# Antibody design review: the molybdopterin synthase sulfur carrier subunit

The starting design was an antibody Fv set against one face and the C-terminal tail of the molybdopterin synthase sulfur carrier subunit from Gammaproteobacteria.

Target sequence: MLKILYFARLRDEVGCSKELLQWQDHFASVNDIKTLLNQRGEPWQQAFSDNILHAVNQHVVQSDHAITDGDEIAFFPPVTGG

Starting design: VH: QVQLQESGPGLVKPSETLSLTCTVSGGSVDDEKYYWGWIRQPPGKGLEWIGSIILGKITAYNPSLKSRVTISVDTSKNQFSLKMNSMTAADTAVYYCARGKSADYLDDDDDGGSGFAYWGQGTLVTVSS VL: QSALTQPPSVSGAPGQRVAISCTGSSAYIGDDNSVHWYQQLPRTAPKLLIYGNDKRPSGVPDRFSGSQSGTSASLVITGLQPEDEADYFCQSAVKDIAYEVFGTGTKVTVL

Predicted structure:
């Protein structure tokens, strides 16, 4: 199971702060999770349409960062510097 | 009114680990609306961002320093801390902690916007044998 | 090489106008991010001087102004005063990784 967290406006847009996502053997990176969530349609497509940052296990990462079963993945808008 | 104060040793030997703490008063270090940064300045040189705690618990680091830096939060003491391994003479600098407000939480009334509006006074760290 | 480039120094006589550029790529300065400016007097912490490209915090005189166009930002000081002699830094963020960047810094000298 992956633990998915939504912060700031993403939390408001998708209507929850967290969810559990079943691990799938083909998952390789954060980008695979973004693709899966976008396939749900709205409100995920709108929430993820702008610049989105990601964290794995509380550290900011790029979307190509590798993931493993049991990871915590956070999504949030840009929060610093503008 | 939030205030920040750096504390830690002023002298570190080469190859050792620097540990600094920023004590926060007048606000909460785990507040999702704010981000808390470490910035350093070598004597006579410019400002270099080291890293920040954002959204109360997520860390972001300067890529050039990432392999040897850890930033952490102690909510019971209302503090955030910097550890930097493998110190060298090039790491001699004044170290500042600072707070900004997260851009997504801004409203029209926020004085200072998403800039680093609040700074500690800084602490000089010298790396010397 | 810094991602945000400023002239190393500018100078002016009291009462004159000086301008400081801050130049970067679209990753640092553009429609989706804001530039902040800091004043640093000798042996003091930086002080936020301009935020959100062009806004002044309370207590900052209106002779300080900021602007942004394309991949460049500018800080202008009109009516230059002796107490404006300081270092000035721009700052922006890299959106993809929450990376903060300060400019190379500009020393303002009052003649």

Antibody residues carry the prefix H: (heavy) or L: (light) and are numbered sequentially along each chain; unprefixed residues are the target's. All structures and outcomes here were computed, with predicted complexes judged at their interface, and nothing was measured.

CDR-H2 covered a hydrophobic patch on the target's strands, with H:L55 and H:I58 against F7 and F76, while H:T59 paired its backbone with Q58 and V60. CDR-H3 ran past A8 and R9 to V79 in the tail, and the light chain met T80 and G81. From CDR-H1, H:E32 formed a salt bridge with R11. Each round was built on, and compared with, the best design so far.

## CDR-H2 and the target's strands

Round 1 combined H:K57G and H:T59V with L:K95Y in CDR-L3, and the predicted effect was neutral. Glycine gave up the lysine's contact with F7. Valine lost the threonine's side-chain hydrogen bonds to Q58 and H59 but kept the backbone pairing, which may be what matters there. The tyrosine only grazed the target. The starting design stayed.

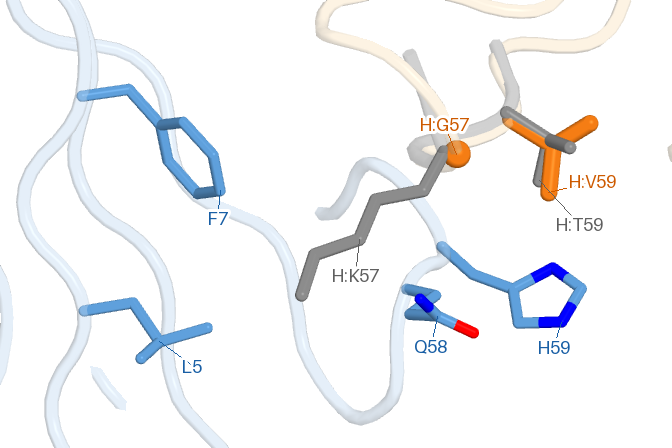
H:T59V and H:K57G near F7, Q58 and H59, with old side chains in gray, new ones in orange and target residues in blue. Only one of the repeated predictions is pictured each time, with dashes for its possible hydrogen bonds; the discussion ignores those that don't recur across predictions.

Round 2 made the single swap H:L55F, giving a better predicted binder. Leucine had touched F7, F76 and V79; phenylalanine lay against F7, A8 and F76. A broad ring plausibly fills this aromatic patch more fully than a branched chain. Nearby, H:K57 gained a salt bridge with E72. The swap was carried forward.

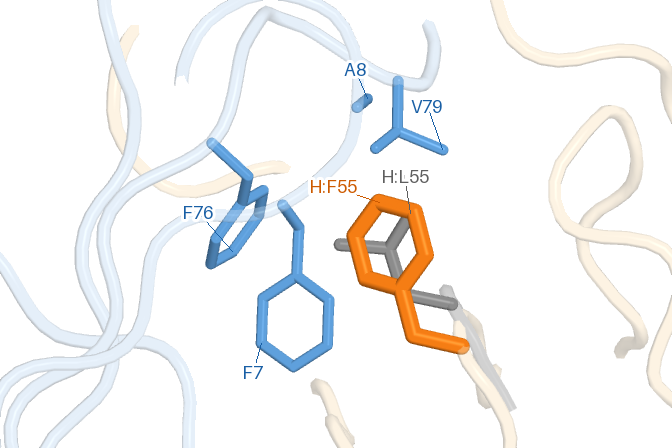
H:L55F among F7, A8, F76 and V79.

In round 3, H:F55M came with H:S102N in CDR-H3 and L:D96Q in CDR-L3, and the result was inferior by the score. Methionine still reached F7 and F76 but not A8, and the E72 salt bridge disappeared. The other two swaps left their own contacts much as before, so losing the ring was the likeliest cause, though it was not isolated.

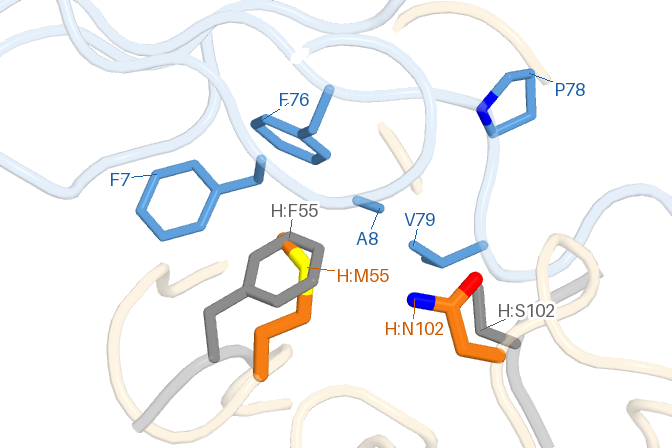
H:F55M and H:S102N near F7, A8, F76 and V79.

## The R11 helix and the tail

Round 4 paired H:E32Q with L:S34T in CDR-L1, a change computed to be unfavorable. Glutamine resembles glutamate in shape but has no charge, and the R11 salt bridge faded to a glancing contact. Threonine lost the backbone hydrogen bond that serine had made with G81. Either loss could have been responsible.

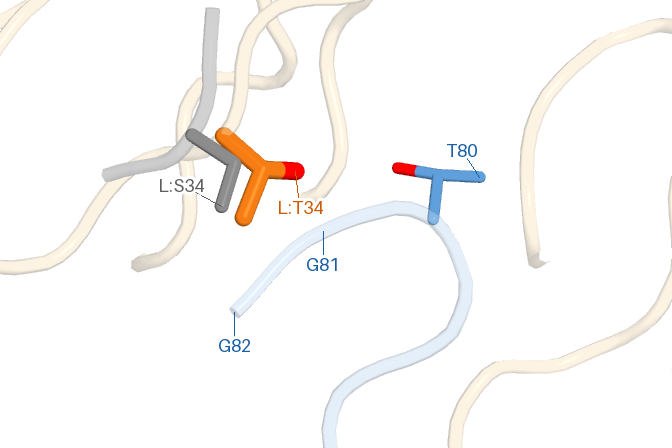
L:S34T beside T80, G81 and G82.

Round 5 introduced H:E32G, H:T59I and, in CDR-H3, H:S114Y; this design was expected to be a much weaker binder. Glycine left R11 without its partner. Isoleucine kept only the backbone pairing with Q58 and V60, and tyrosine rested against G81 where serine had merely brushed the tail. The broken salt bridge was again a suspect, although either bulkier residue may have added to the cost.

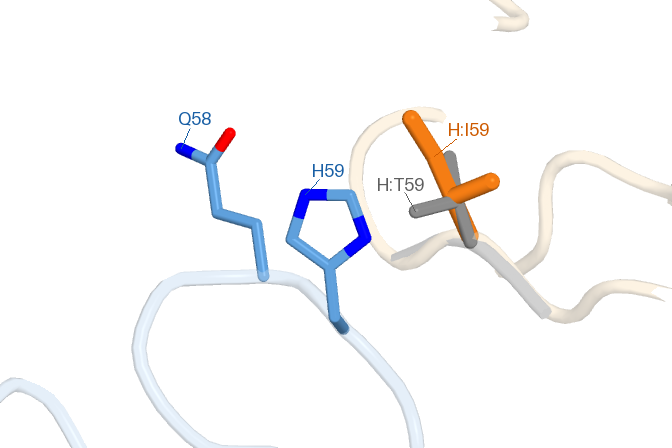
H:T59I next to Q58 and H59.

## CDR-H3 from R9 to the C-terminus

The conservative swaps of round 6, H:D104E and H:Y105F, left the predicted binding about the same. The longer acid kept the R9 salt bridge and the P77 contact but lost a backbone hydrogen bond with P78. Phenylalanine met A8 as tyrosine had, suggesting that the hydroxyl contributed little. Neither was kept.

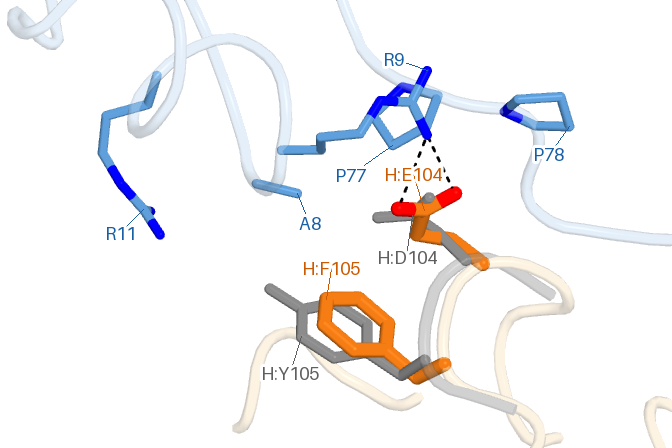
H:D104E and H:Y105F around A8, R9, P77 and P78.

Round 7 tried H:A103E alone, with a neutral predicted effect. This position held V79 through a backbone hydrogen bond, which glutamate made just as alanine had. The added side chain found no partner, and alanine remained.

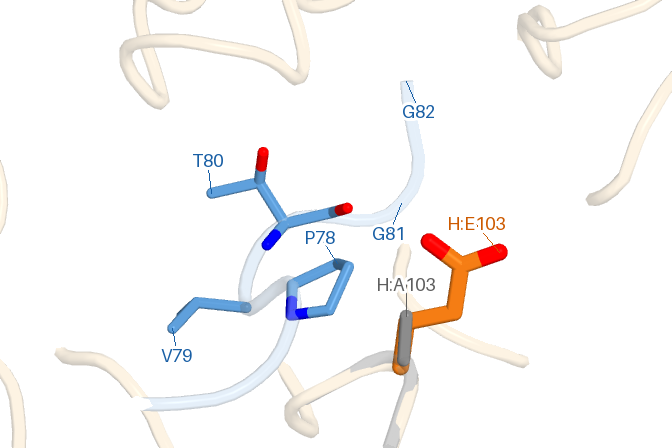
H:A103E along the tail from P78 to G82.

H:S114G, in round 8, was level by the score and was not adopted. Glycine made a backbone hydrogen bond with G81, while those from H:A103 to V79 and H:D104 to P78 were lost. The loop appeared to trade one hold on the tail for another.

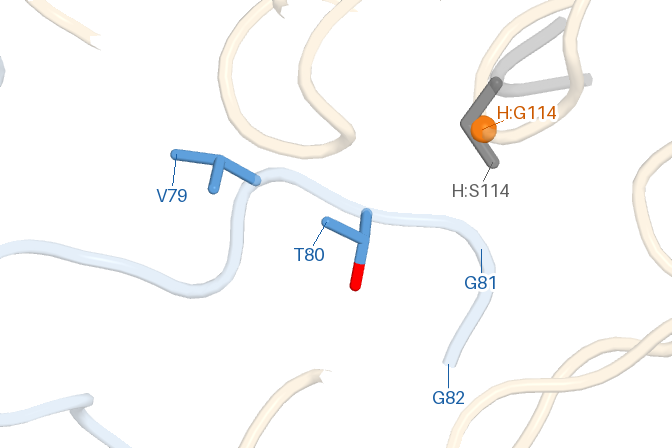
H:S114G near V79, T80, G81 and G82.

Round 9 tested H:S102N by itself, and it was computed to be neutral. Asparagine leaned on V79 as serine had, and a hydrophobic side chain offers an amide little to bond with. Serine stayed. The result also made this swap an unlikely cause of the loss in round 3.

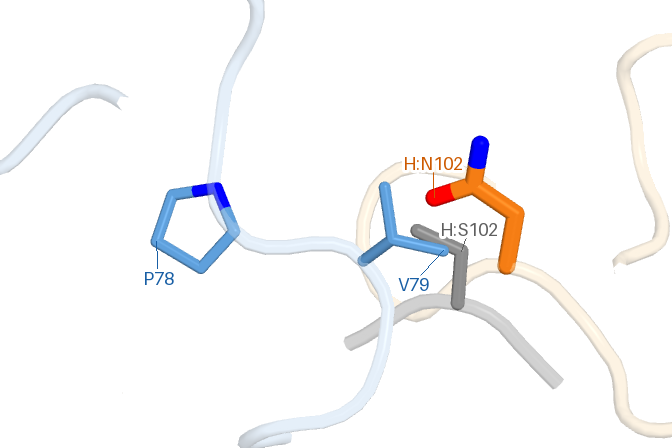
H:S102N beside P78 and V79.

## The F7 patch and its neighbours

Round 10 brought together H:Y35Q in CDR-H1, H:I58Y and H:D104E, producing a far poorer predicted binder. Glutamine kept the tyrosine's contact with V79 but lost T80. The new tyrosine at H:58 retained the isoleucine's partners and added A74, yet H:F55 lost A8 and H:K57 lost F7 and Q58, as though the ring had crowded its neighbours. H:D104E still paired with R9 and had been tolerated in round 6, which pointed to the other two swaps.

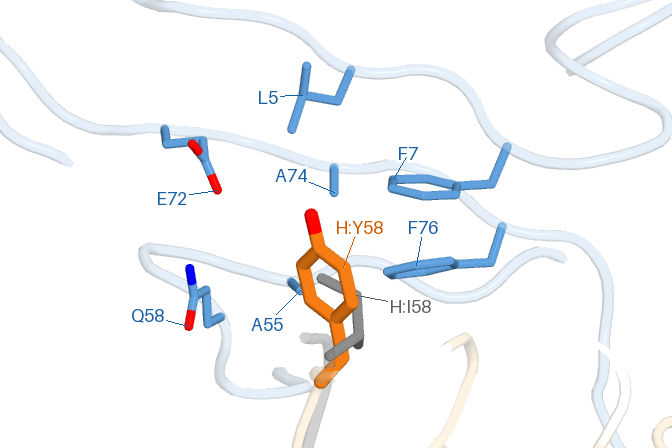
H:I58Y among F7, A55, Q58, A74 and F76.

For round 11 the swaps were H:E32Q, H:D104K and, in CDR-L3, L:I97K, and the predicted effect was strongly negative. The salt bridges to R11 and R9 both vanished. Lysine at H:104 found D12 instead, but it also placed a positive charge against R9. L:K97 touched Q62 as isoleucine had. Stripping acids from beside these arginines while adding bases probably worked against the design.

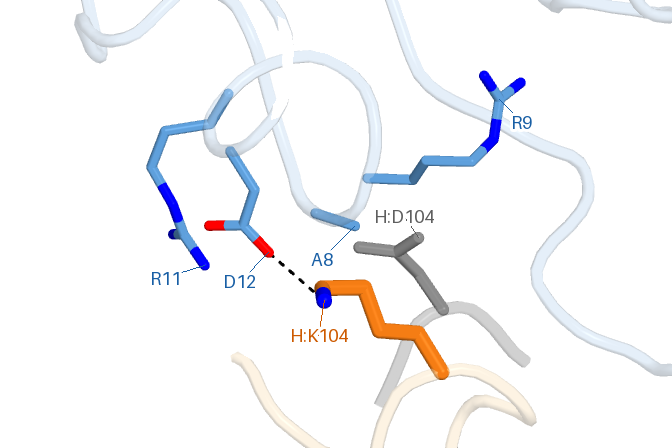
H:D104K near A8, R9, R11 and D12, with the old binder laid onto the new pose.

Round 12 joined H:I54F in CDR-H2 to H:S114G, and the design was superior by the score. Isoleucine had touched only V79, whereas phenylalanine spanned V79 and T80. Glycine made no lasting contact, and L:S34 gained a hydrogen bond to the G82 backbone. Since H:S114G alone had been neutral, the wider cover from the ring was the probable source of the gain. Both swaps entered the best design so far.

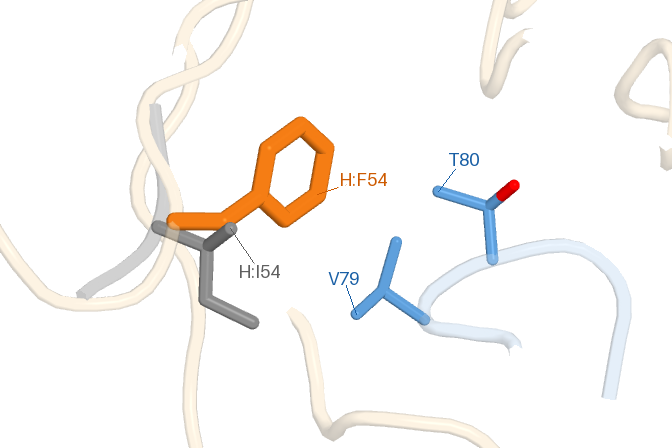
H:I54F against V79 and T80.

Round 13 applied H:F55I, H:Y105K and L:D96R, which were computed to be highly unfavorable. Phenylalanine had by then been touching F7, A8, F76 and V79; isoleucine reached only F7. The E72 salt bridge went too. The other two positions had been marginal before and gained nothing, so the uncovered patch was the clearest explanation, though the added positive charge may have contributed.

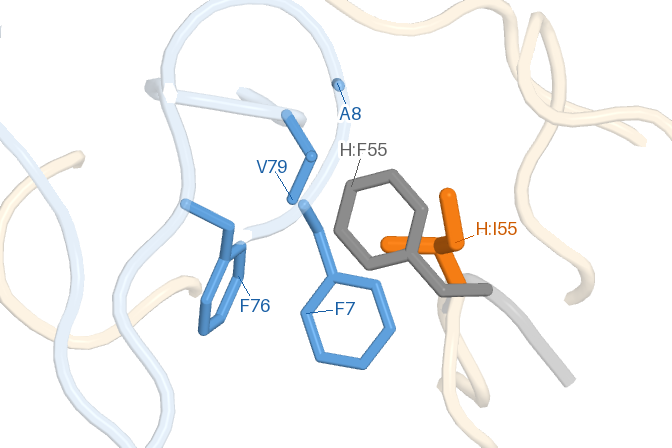
H:F55I facing F7, A8, F76 and V79.

## The tail and the charged rim

Round 14 combined H:S102N and H:A103E, and the design was expected to bind about as well as before. Asparagine settled more firmly on V79. Glutamate kept the alanine's contacts with P78 and V79 and added a hydrogen bond to the G82 backbone. These extra contacts brought no predicted benefit, and the pair was set aside.

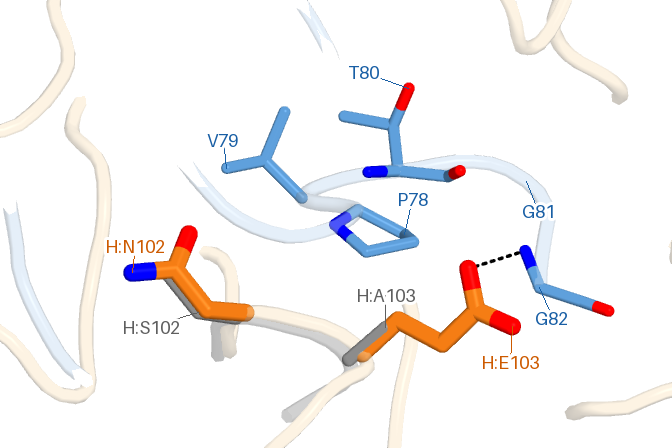
H:A103E and H:S102N along P78, V79 and G82.

In round 15, H:A103E was tried alone on the same background, with no real change in the score. Its backbone bond to V79 persisted, while the residue lay against T80 and G81 instead of P78. The varying placement suggested that this side chain had no fixed site on the tail. Alanine was retained.

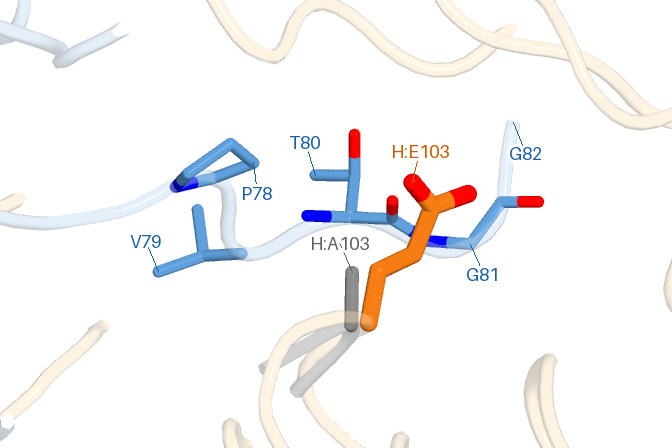
H:A103E near V79, T80 and G81.

Round 16 made H:F55L, H:K57R and H:S102N, yielding a much poorer predicted binder. Leucine kept F7 and F76 but let go of A8 and V79. Arginine preserved the E72 salt bridge while moving from Q58 to F7, and asparagine again met V79. Undoing the swap from round 2 probably explained much of the loss, although arginine was never tested separately.

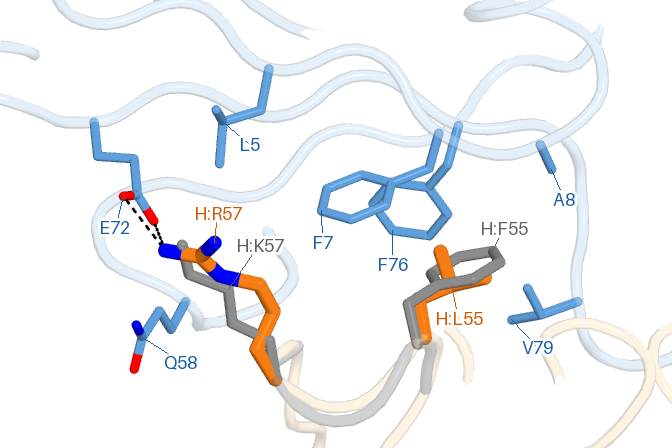
H:K57R and H:F55L near F7, Q58, E72 and F76.

Round 17 put H:K33E, in CDR-H1, together with H:S102N and H:A103E, and the predicted effect was positive. Asparagine rested on V79, glutamate at H:103 lay along P78, V79 and G82, and H:G114 gained a backbone bond with G82. Those CDR-H3 swaps had been neutral in round 14, so H:K33E made the difference, at least in their company. Its contacts did not explain this, as neither lysine nor glutamate held the target. Longer-range attraction to R9 and R11 was one possibility. All three were carried forward.

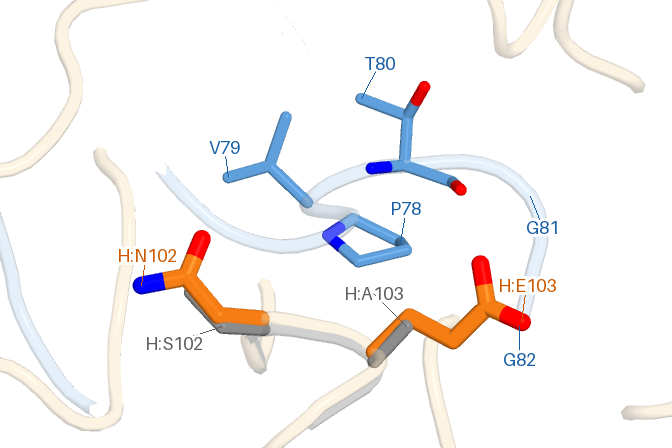
H:A103E and H:S102N beside P78, V79 and G82.

Round 18 tried H:D104Y, L:S34T and L:I97Y, which together were computed to be neutral and were not kept. Tyrosine at H:104 gave up the R9 salt bridge and the P78 backbone bond but lay against A8, R9 and P77, so packing may have replaced charge pairing. Threonine still hydrogen-bonded to G81, and L:Y97 met Q62 as before. Tolerance of L:S34T here made H:E32Q the likelier cause of the loss in round 4.

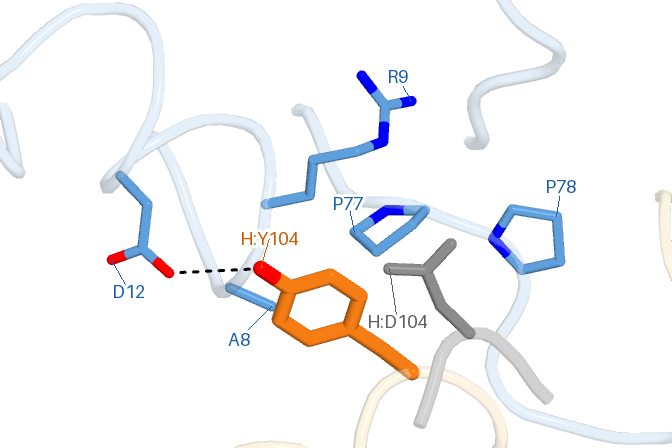
H:D104Y near A8, R9 and P77.

## What this target wants from a binder

The best design came from round 17 and carried H:K33E, H:I54F, H:L55F, H:S102N, H:A103E and H:S114G. It was a far better predicted binder than the start, and its interface was modelled with confidence.

Final design: VH: QVQLQESGPGLVKPSETLSLTCTVSGGSVDDEEYYWGWIRQPPGKGLEWIGSIFFGKITAYNPSLKSRVTISVDTSKNQFSLKMNSMTAADTAVYYCARGKNEDYLDDDDDGGGGFAYWGQGTLVTVSS VL: QSALTQPPSVSGAPGQRVAISCTGSSAYIGDDNSVHWYQQLPRTAPKLLIYGNDKRPSGVPDRFSGSQSGTSASLVITGLQPEDEADYFCQSAVKDIAYEVFGTGTKVTVL

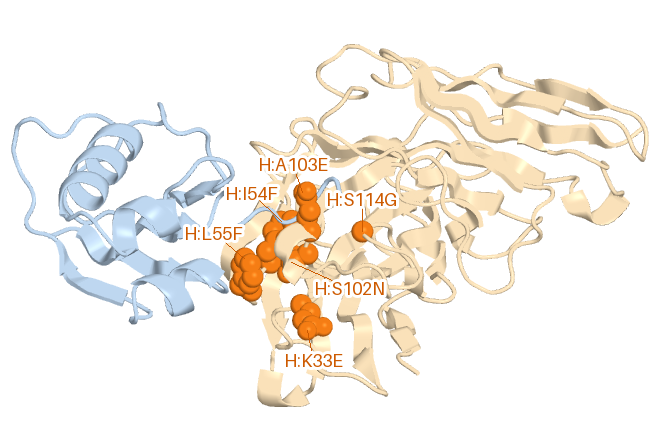
The whole final complex, with the target in pale blue, the binder in pale orange and side chains that differ from the start as orange spheres.

The predictions favored a hydrophobic core supplied by CDR-H2. Phenylalanine at H:55, covering F7, A8 and F76, had the firmest support; leucine was poorer, and methionine and isoleucine appeared only in poorer designs. A second phenylalanine at H:54 seemed to suit V79 and T80. Isoleucine at H:58 and tyrosine at H:35 looked worth preserving, though they were only replaced together.

At the rim, the predictions favored glutamate at H:32 facing R11, since every design without it fared worse, and glutamate over lysine at H:33. Beside R9, H:104 accepted aspartate, glutamate or tyrosine in the combinations tried. The tail and the Q58 to V60 segment were held in good part through backbone hydrogen bonds, and side-chain swaps at H:102 and H:103 changed little by themselves.

The changes to avoid, on these predictions, were removing the ring at H:55, neutralizing H:32 and, less certainly, enlarging H:58 or placing lysine near the target's arginines.